Side-chain swaps in a minibinder against MazF

The target is the mRNA interferase MazF from an unclassified Paenibacillus.

Target sequence: MGMPAVNERGATSNHSDEFKKGRILNESEKKRMMVSRGEIYWIKDTHKEVGSVQKVDGLRPALIISNNKGNYYSTTVVVVMLSGQVEKAMRKKLDCQIIIDTIVGMQVVMCEQIRTVDKVQLNDHITKLSKEQMRAVEEVLKLQLNL

Starting binder, the first reference: MEEERRRLSERLERIQEAYERGASAEELAEMLEEFADAFIEYLEKTGSLPTAFGVKAFKRQARRKLERGDISLAEYARSMLRMLRIYWEWDESN

The predicted pose of the binder on its target:
């Protein structure tokens, strides 16, 4: 495993200088330290067990909402779950949900489904939301959290 | 509110018809921007705040892309029509 290197994206603080003494980060760990607020990743969703093996194996998109200092320093991130089931969400319409258009199609941002996930659960990067899209999500999060 | 919603629906359908007839991108963009503003105002008055936030964010994002040259005026109009209809259906399903 190579020595850790600071990713040029999103983690430009001196956090790289705080790498733990004597520990060599593998390439997966270095990659995970470079995630940013507003990015969408596939994650393996093990949260719901409903008795079907195939339901527990699904990958689901999640939006990183934690701040970038924490994203760089911590082994965990805070995410909001997304869903491509737009028509189902339309029938339920919850005040805590908002539709956004992404490169993988329309996604419902379910601001009521906030989770802390370990960075090792992050799979492929999908995209990063625009500043405008992220502002809209932030306003719905404020409504959800009564801020 | 029932009357205002009906008028907005008629405006959106007129825009769709103009698009299908091949109206210019400039004409469509103008109609769509005016519709979006009226729709946002309606959503705020009826308390559909998440939808209002979504429409506002999309409009700002699309306008910024147009101003940067990332999309053409025709692409701007097409994307505005597509997304405004989605937000309309989202609000209507309530």
């Amino acid at each position: 495993m190579g020595m850790p290197a600071v990713n040029e994206r999103g983690a430009t603080s001196n956090h790289s200088d705080e790498f733990k003494k004597g520990r060599i980060l593998n390439e997966s760990e270095k990659k995970r330290m470079m995630v940013s607020r507003g990015e969408i990743y596939w994650i393996k969703d093990t949260h719901k067990e409903v008795g079907s093996v195939q339901k527990v194996d699904g990958l689901r998109p999640a939006l990183i909402i934690s701040n970038n200092k924490g994203n760089y320093y911590s082994t965990t991130v805070v995410v909001v779950m997304l869903s491509g089931q737009v028509e189902k969400a339309m029938r339920k319409k919850l005040d805590c949900q908002i539709i956004i258009d992404t490169i993988v199609g329309m996604q419902v941002v379910m601001c009521e489904q906030i989770r802390t996930v370990d960075k090792v659960q992050l799979n492929d990067h999908i995209t990063k939301l625009s500043k405008e899209q992220m502002r809209a999500v932030e306003e719905v999060l404020k409504l959800q959290l009564n801020l | 509110m029932e009357e205002e919603r009906r008028r907005l629906s008629e405006r959106l359908e007129r825009i769709q018809e103009a698009y299908e007839r091949g109206a210019s991108a400039e004409e469509l963009a103008e109609m769509l921007e005016e519709f979006a503003d009226a729709f946002i105002e309606y959503l705020e008055k009826t308390g559909s705040l998440p939808t209002a936030f979504g429409v506002k964010a999309f409009k700002r994002q699309a306008r910024r892309k147009l101003e940067r040259g990332d999309i053409s005026l025709a692409e701007y109009a097409r994307s505005m029509l597509r997304m405004l209809r989605i937000y309309w259906e989202w609000d209507e399903s309530n």

All structures and binding effects here are computed, and none has been tested by experiment.

1. Problem: What does isoleucine in place of Pro50, in the binder's third helix, do? Solution: The design ranks worse. Proline packs against the target's Asp95, Val140 and Leu143, whereas the variant has no reliable docking position. This patch may prefer a compact ring to a branched chain.

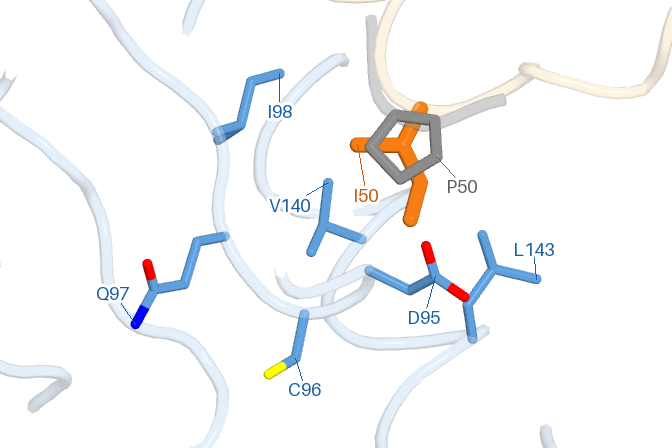
Isoleucine (orange) in place of the binder's Pro50 (gray), with target residues in blue, including Asp95, Val140 and Leu143. These views use one predicted model apiece and draw its polar contacts as dashes; only those that persist from model to model count as bonds in the text.

2. Problem: How does valine in place of Tyr87, in the binder's fourth helix, fare? Solution: It is predicted to be damaging, and its placement is uncertain. Tyrosine hydrogen-bonds to the backbone of the target's Ile99, which valine's short, nonpolar side chain cannot do.

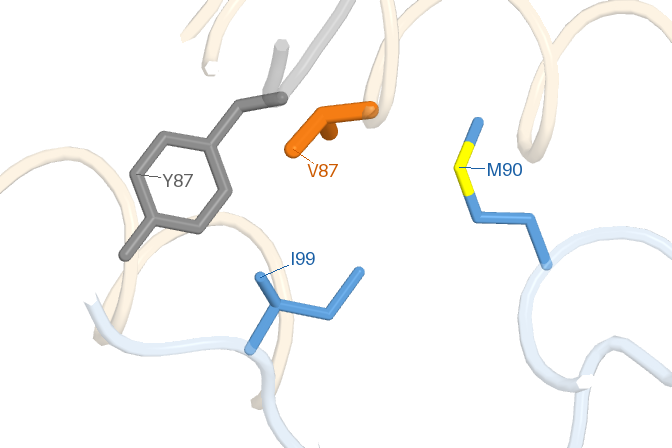
Valine in place of Tyr87, with target Met90 and Ile99.

3. Problem: What about leucine in place of both Pro50 and Arg82? Solution: The design is predicted to bind more weakly, with no dependable pose. It gives up the proline ring and arginine's salt bridge to the target's Asp101; either loss could be responsible.

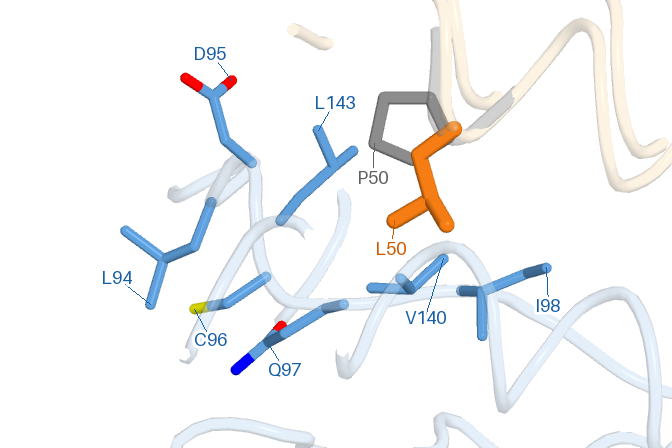
Leucine in place of Pro50, overlaid on the earlier design's pose, with target Asp95, Val140 and Leu143.

4. Problem: How do histidine in place of Phe58 and glutamate in place of Arg60, both in the third helix, compare? Solution: The pair ranks better and becomes the reference. Neither residue at 58 touches the target steadily, and both at 60 pack against its Glu132. The binder's Tyr87 adds packing on target Ile99, but the contacts do not single out either swap.

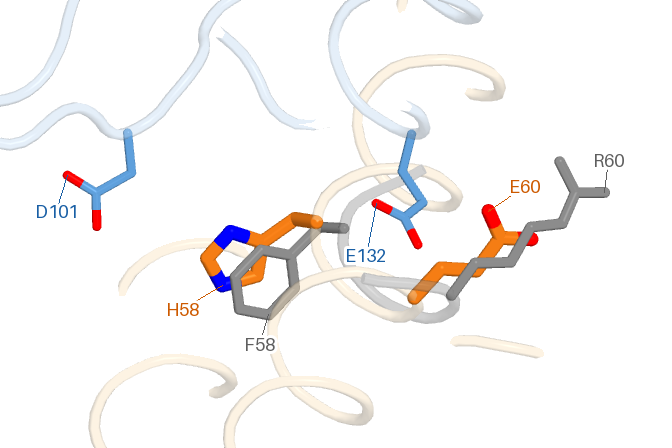
Histidine in place of Phe58 and glutamate in place of Arg60, with target Asp101 and Glu132.

5. Problem: What follows from serine in place of Ala57 and lysine in place of Arg82? Solution: Predicted binding is worse. Alanine rests on the target's Glu132, while serine hydrogen-bonds to the backbone there and at Gln133. Lysine packs on target Met106 but loses the Asp101 salt bridge, which may outweigh serine's new bonds.

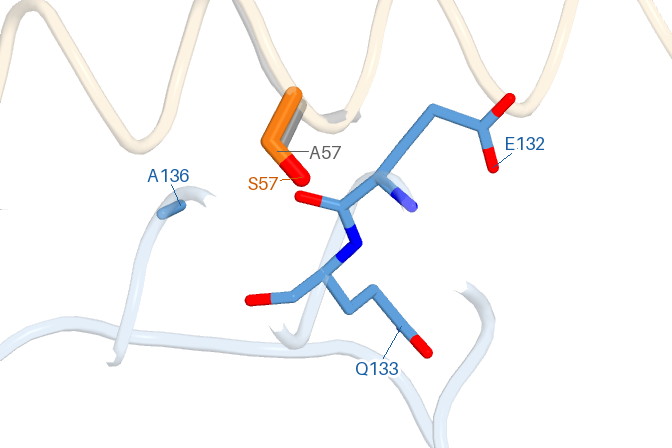
Serine in place of Ala57, with target Glu132, Gln133 and Ala136.

6. Problem: What does glycine in place of Ala57 do? Solution: It is predicted to be tolerated, ranking about level, and the reference stays. Glycine only grazes the target's Glu132 and Ala136, so alanine's methyl group seems to contribute little.

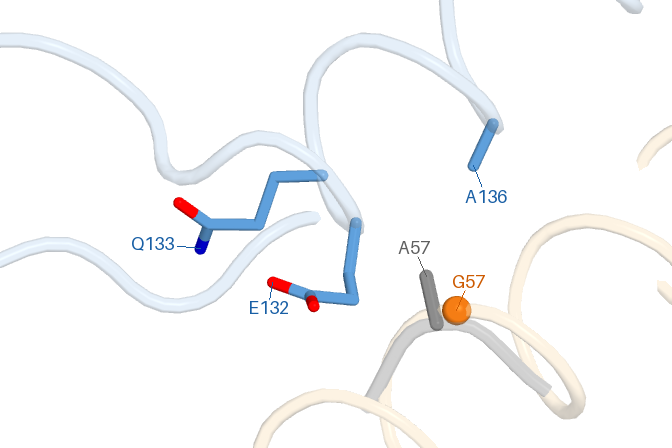
Glycine in place of Ala57, with target Glu132, Gln133 and Ala136.

7. Problem: How do tryptophan in place of Phe53 and valine in place of Ala57 fare? Solution: The design ranks far worse and cannot be placed with confidence. The original residues lie against the target helix bearing Glu132, Ala136 and Glu139. Both replacements are bulkier, and either might crowd it.

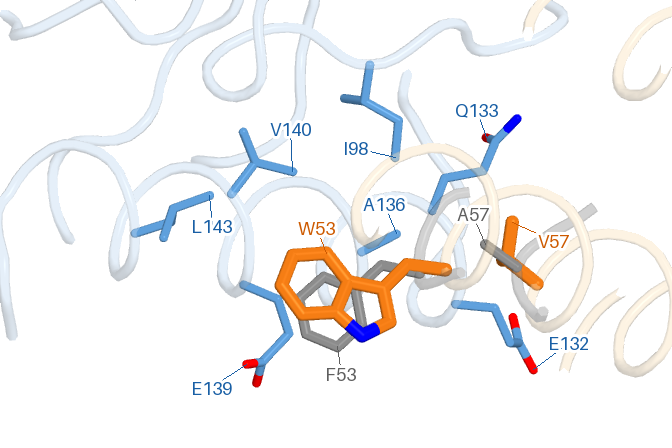
Tryptophan in place of Phe53 and valine in place of Ala57, with target Glu132, Ala136 and Glu139.

8. Problem: What if glycine in place of Ala57 comes with lysine in place of Glu89, in the fourth helix? Solution: The design is predicted to bind more tightly and becomes the reference. Lys89 keeps glutamate's packing on the target's Met90 and adds a backbone hydrogen bond to its Lys93. The binder shifts, bringing Leu49 and Pro50 against target Glu139. Since glycine alone is neutral, the gain probably comes from lysine or the combination.

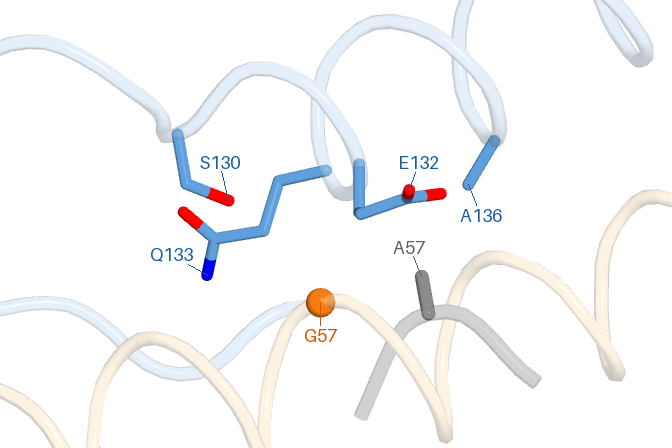
Glycine in place of Ala57, with target Ser130, Glu132, Gln133 and Ala136.

9. Problem: How does isoleucine in place of Met83, in the fourth helix, compare? Solution: It ranks worse. Methionine reaches the target's Asp101 and Met106; isoleucine keeps only Met106, and the pose moves. A long, flexible chain seems to fit this surface better.

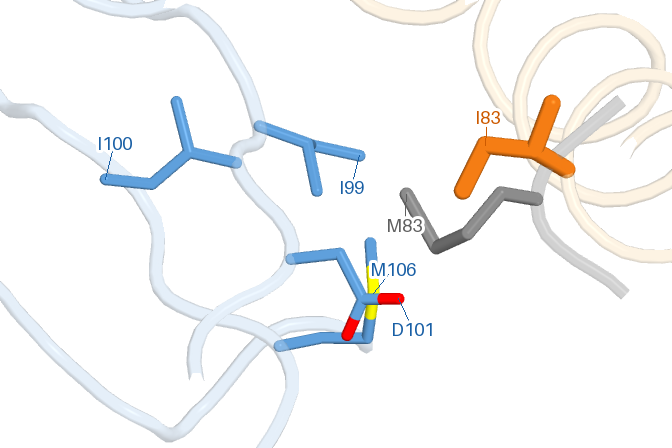
Isoleucine in place of Met83, with target Asp101 and Met106.

10. Problem: What is the effect of valine in place of the binder's Trp90? Solution: Weaker binding is predicted. The broad indole ring covers the target's Ala89, Met90, Lys93 and strand residues Gln97 through Ile99. Valine reaches only Met90 and the binder shifts, so lost packing is the likely cause.

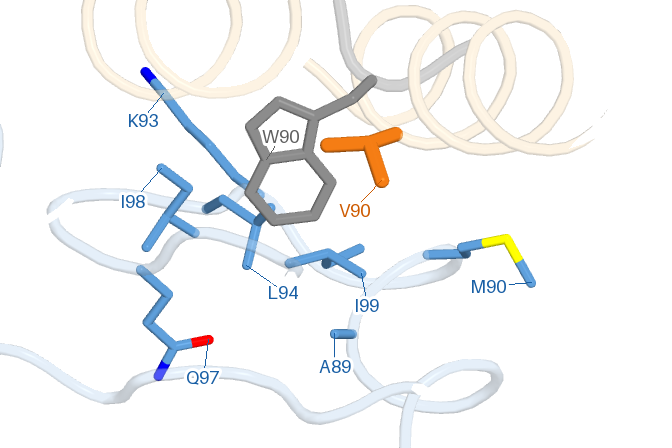
Valine in place of Trp90, with target Ala89, Met90, Lys93 and Gln97 through Ile99.

11. Problem: What does serine in place of Thr51, in the third helix, do? Solution: The swap is predicted to be advantageous and is carried forward. Threonine brushes the target's Ile98, while serine has no lasting contact. The binder resettles, with Leu49 and Pro50 moving from target Glu139 to Leu143, and Phe53 gaining Val140. This nonpolar packing may help, though similar shifts accompany the worse-ranked designs 9 and 10.

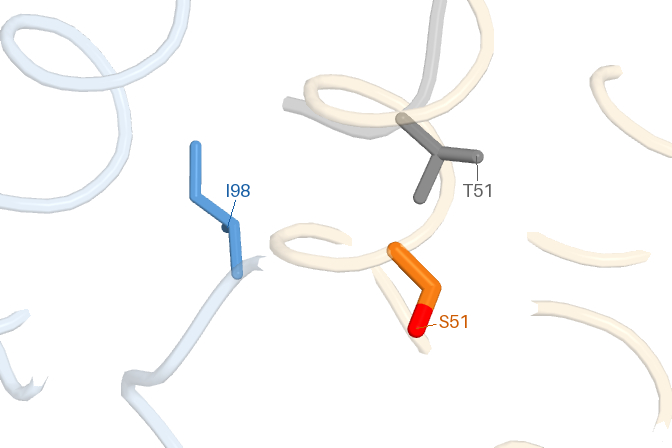
Serine in place of Thr51, with target Ile98.

12. Problem: How does serine in place of Gln61, also in the third helix, fare? Solution: It ranks better and becomes the reference. Glutamine hydrogen-bonds to the target's Ser130 and Gln133; serine keeps the Ser130 bond and packs on Gln133. The binder's Arg64 is no longer near the target's likewise positive Lys131, and Pro50 gains Asp95. The shorter chain may allow a more comfortable fit.

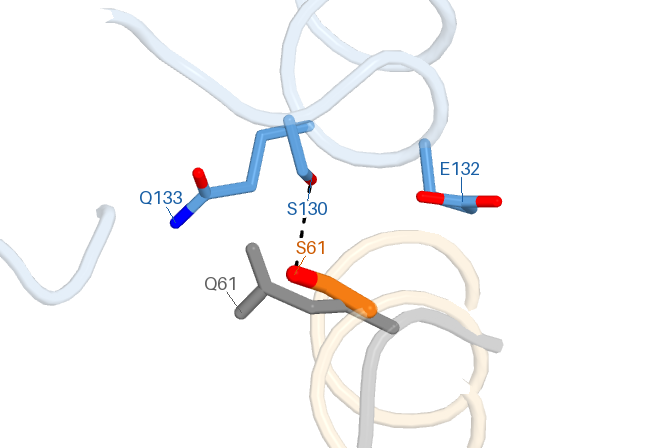
Serine in place of Gln61, with target Ser130, Glu132 and Gln133.

13. Problem: What about serine in place of Phe53 and phenylalanine in place of Arg82? Solution: The design is predicted to bind far worse. Serine trades the ring's packing on the target's Ala136, Glu139, Val140 and Leu143 for a backbone hydrogen bond to Ala136. Phe82 still meets target Met106 but cannot pair with Asp101. Both losses plausibly matter.

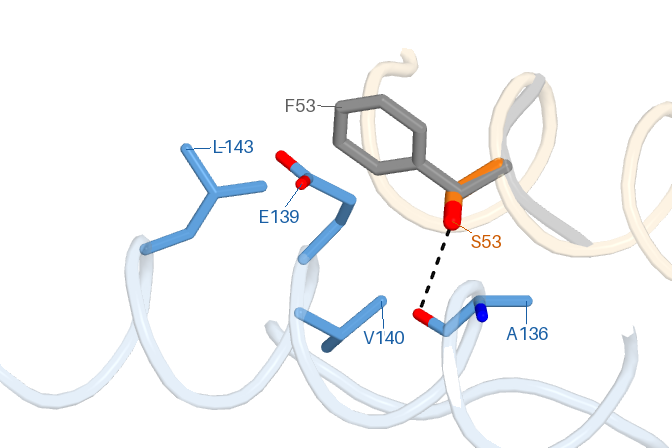
Serine in place of Phe53, with target Ala136, Glu139, Val140 and Leu143.

14. Problem: How do proline in place of Glu60 and aspartate in place of Met83 compare? Solution: They rank far worse. In the reference, Glu60 forms a salt bridge with the target's Arg135; proline loses it and may distort the helix. Aspartate gives up packing on target Ile99 and Ile100 and sets a negative charge beside Asp101. The effects cannot be separated.

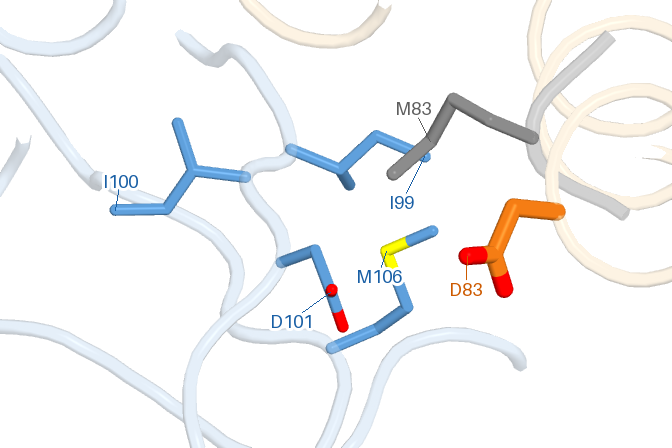
Aspartate in place of Met83, with target Ile99, Ile100, Asp101 and Met106.

15. Problem: What follows from arginine in place of Gly57? Solution: Much weaker binding is predicted. Glycine merely skims the target helix. Arginine packs against it and forms a salt bridge with Glu139, but sits near its positive Arg135, while the binder's Phe53 loses target Val140. Crowding and repulsion probably outweigh the new contacts.

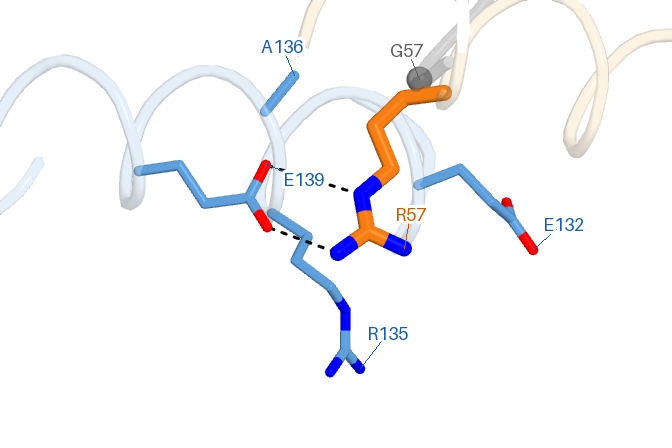
Arginine in place of Gly57, with target Glu132, Arg135, Ala136 and Glu139.

16. Problem: How do asparagine in place of Glu60 and phenylalanine in place of Tyr87 fare? Solution: The pair is predicted to be highly damaging. Both still pack, on the target's Glu132 and Ile99 respectively, but the Arg135 salt bridge and the Ile99 backbone hydrogen bond vanish. Packing alone seems insufficient, though neither swap is isolated.

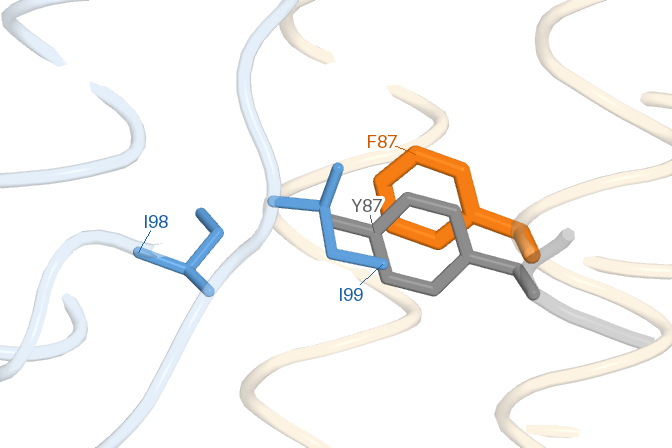
Phenylalanine in place of Tyr87, with target Ile98 and Ile99.

Design 12 is the best overall and ranks far better than the start, with a confidently modelled interface. It carries Ser51, Gly57, His58, Glu60, Ser61 and Lys89.

Final sequence: MEEERRRLSERLERIQEAYERGASAEELAEMLEEFADAFIEYLEKTGSLPSAFGVKGHKESARRKLERGDISLAEYARSMLRMLRIYWKWDESN

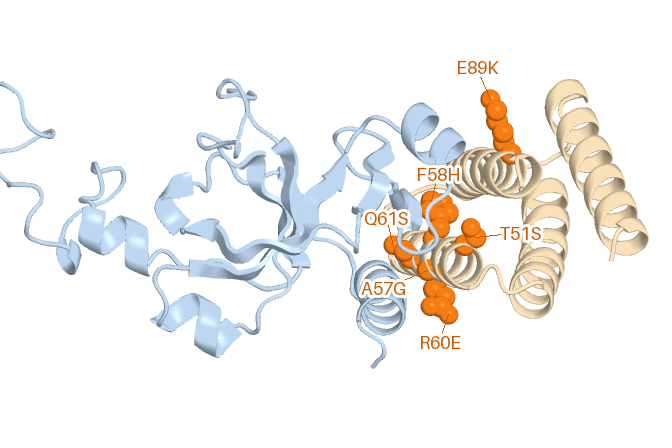
The final complex, with the target pale blue, the binder pale orange and side chains that differ from the start as orange spheres.

The predictions favor nonpolar packing along two binder helices. On the third, Leu49, compact Pro50 and aromatic Phe53 cover the target's patch around Val140 and Leu143. On the fourth, flexible Met83 and broad Trp90 lie against the target's strands, with Lys89 beside its Met90.

The favored polar partners are Glu60 for the target's Arg135, Ser61 for Ser130, Arg82 for Asp101 and Tyr87 for the Ile99 backbone. Support for the two salt bridges, and for Phe53, comes only from paired swaps.

The predictions also favor small residues at binder positions 51, 57 and 61. They argue against bulk at 57, branched replacements at 50 and 83, shrinking the rings at 87 and 90, and probably like charges beside the target's Asp101 or Arg135.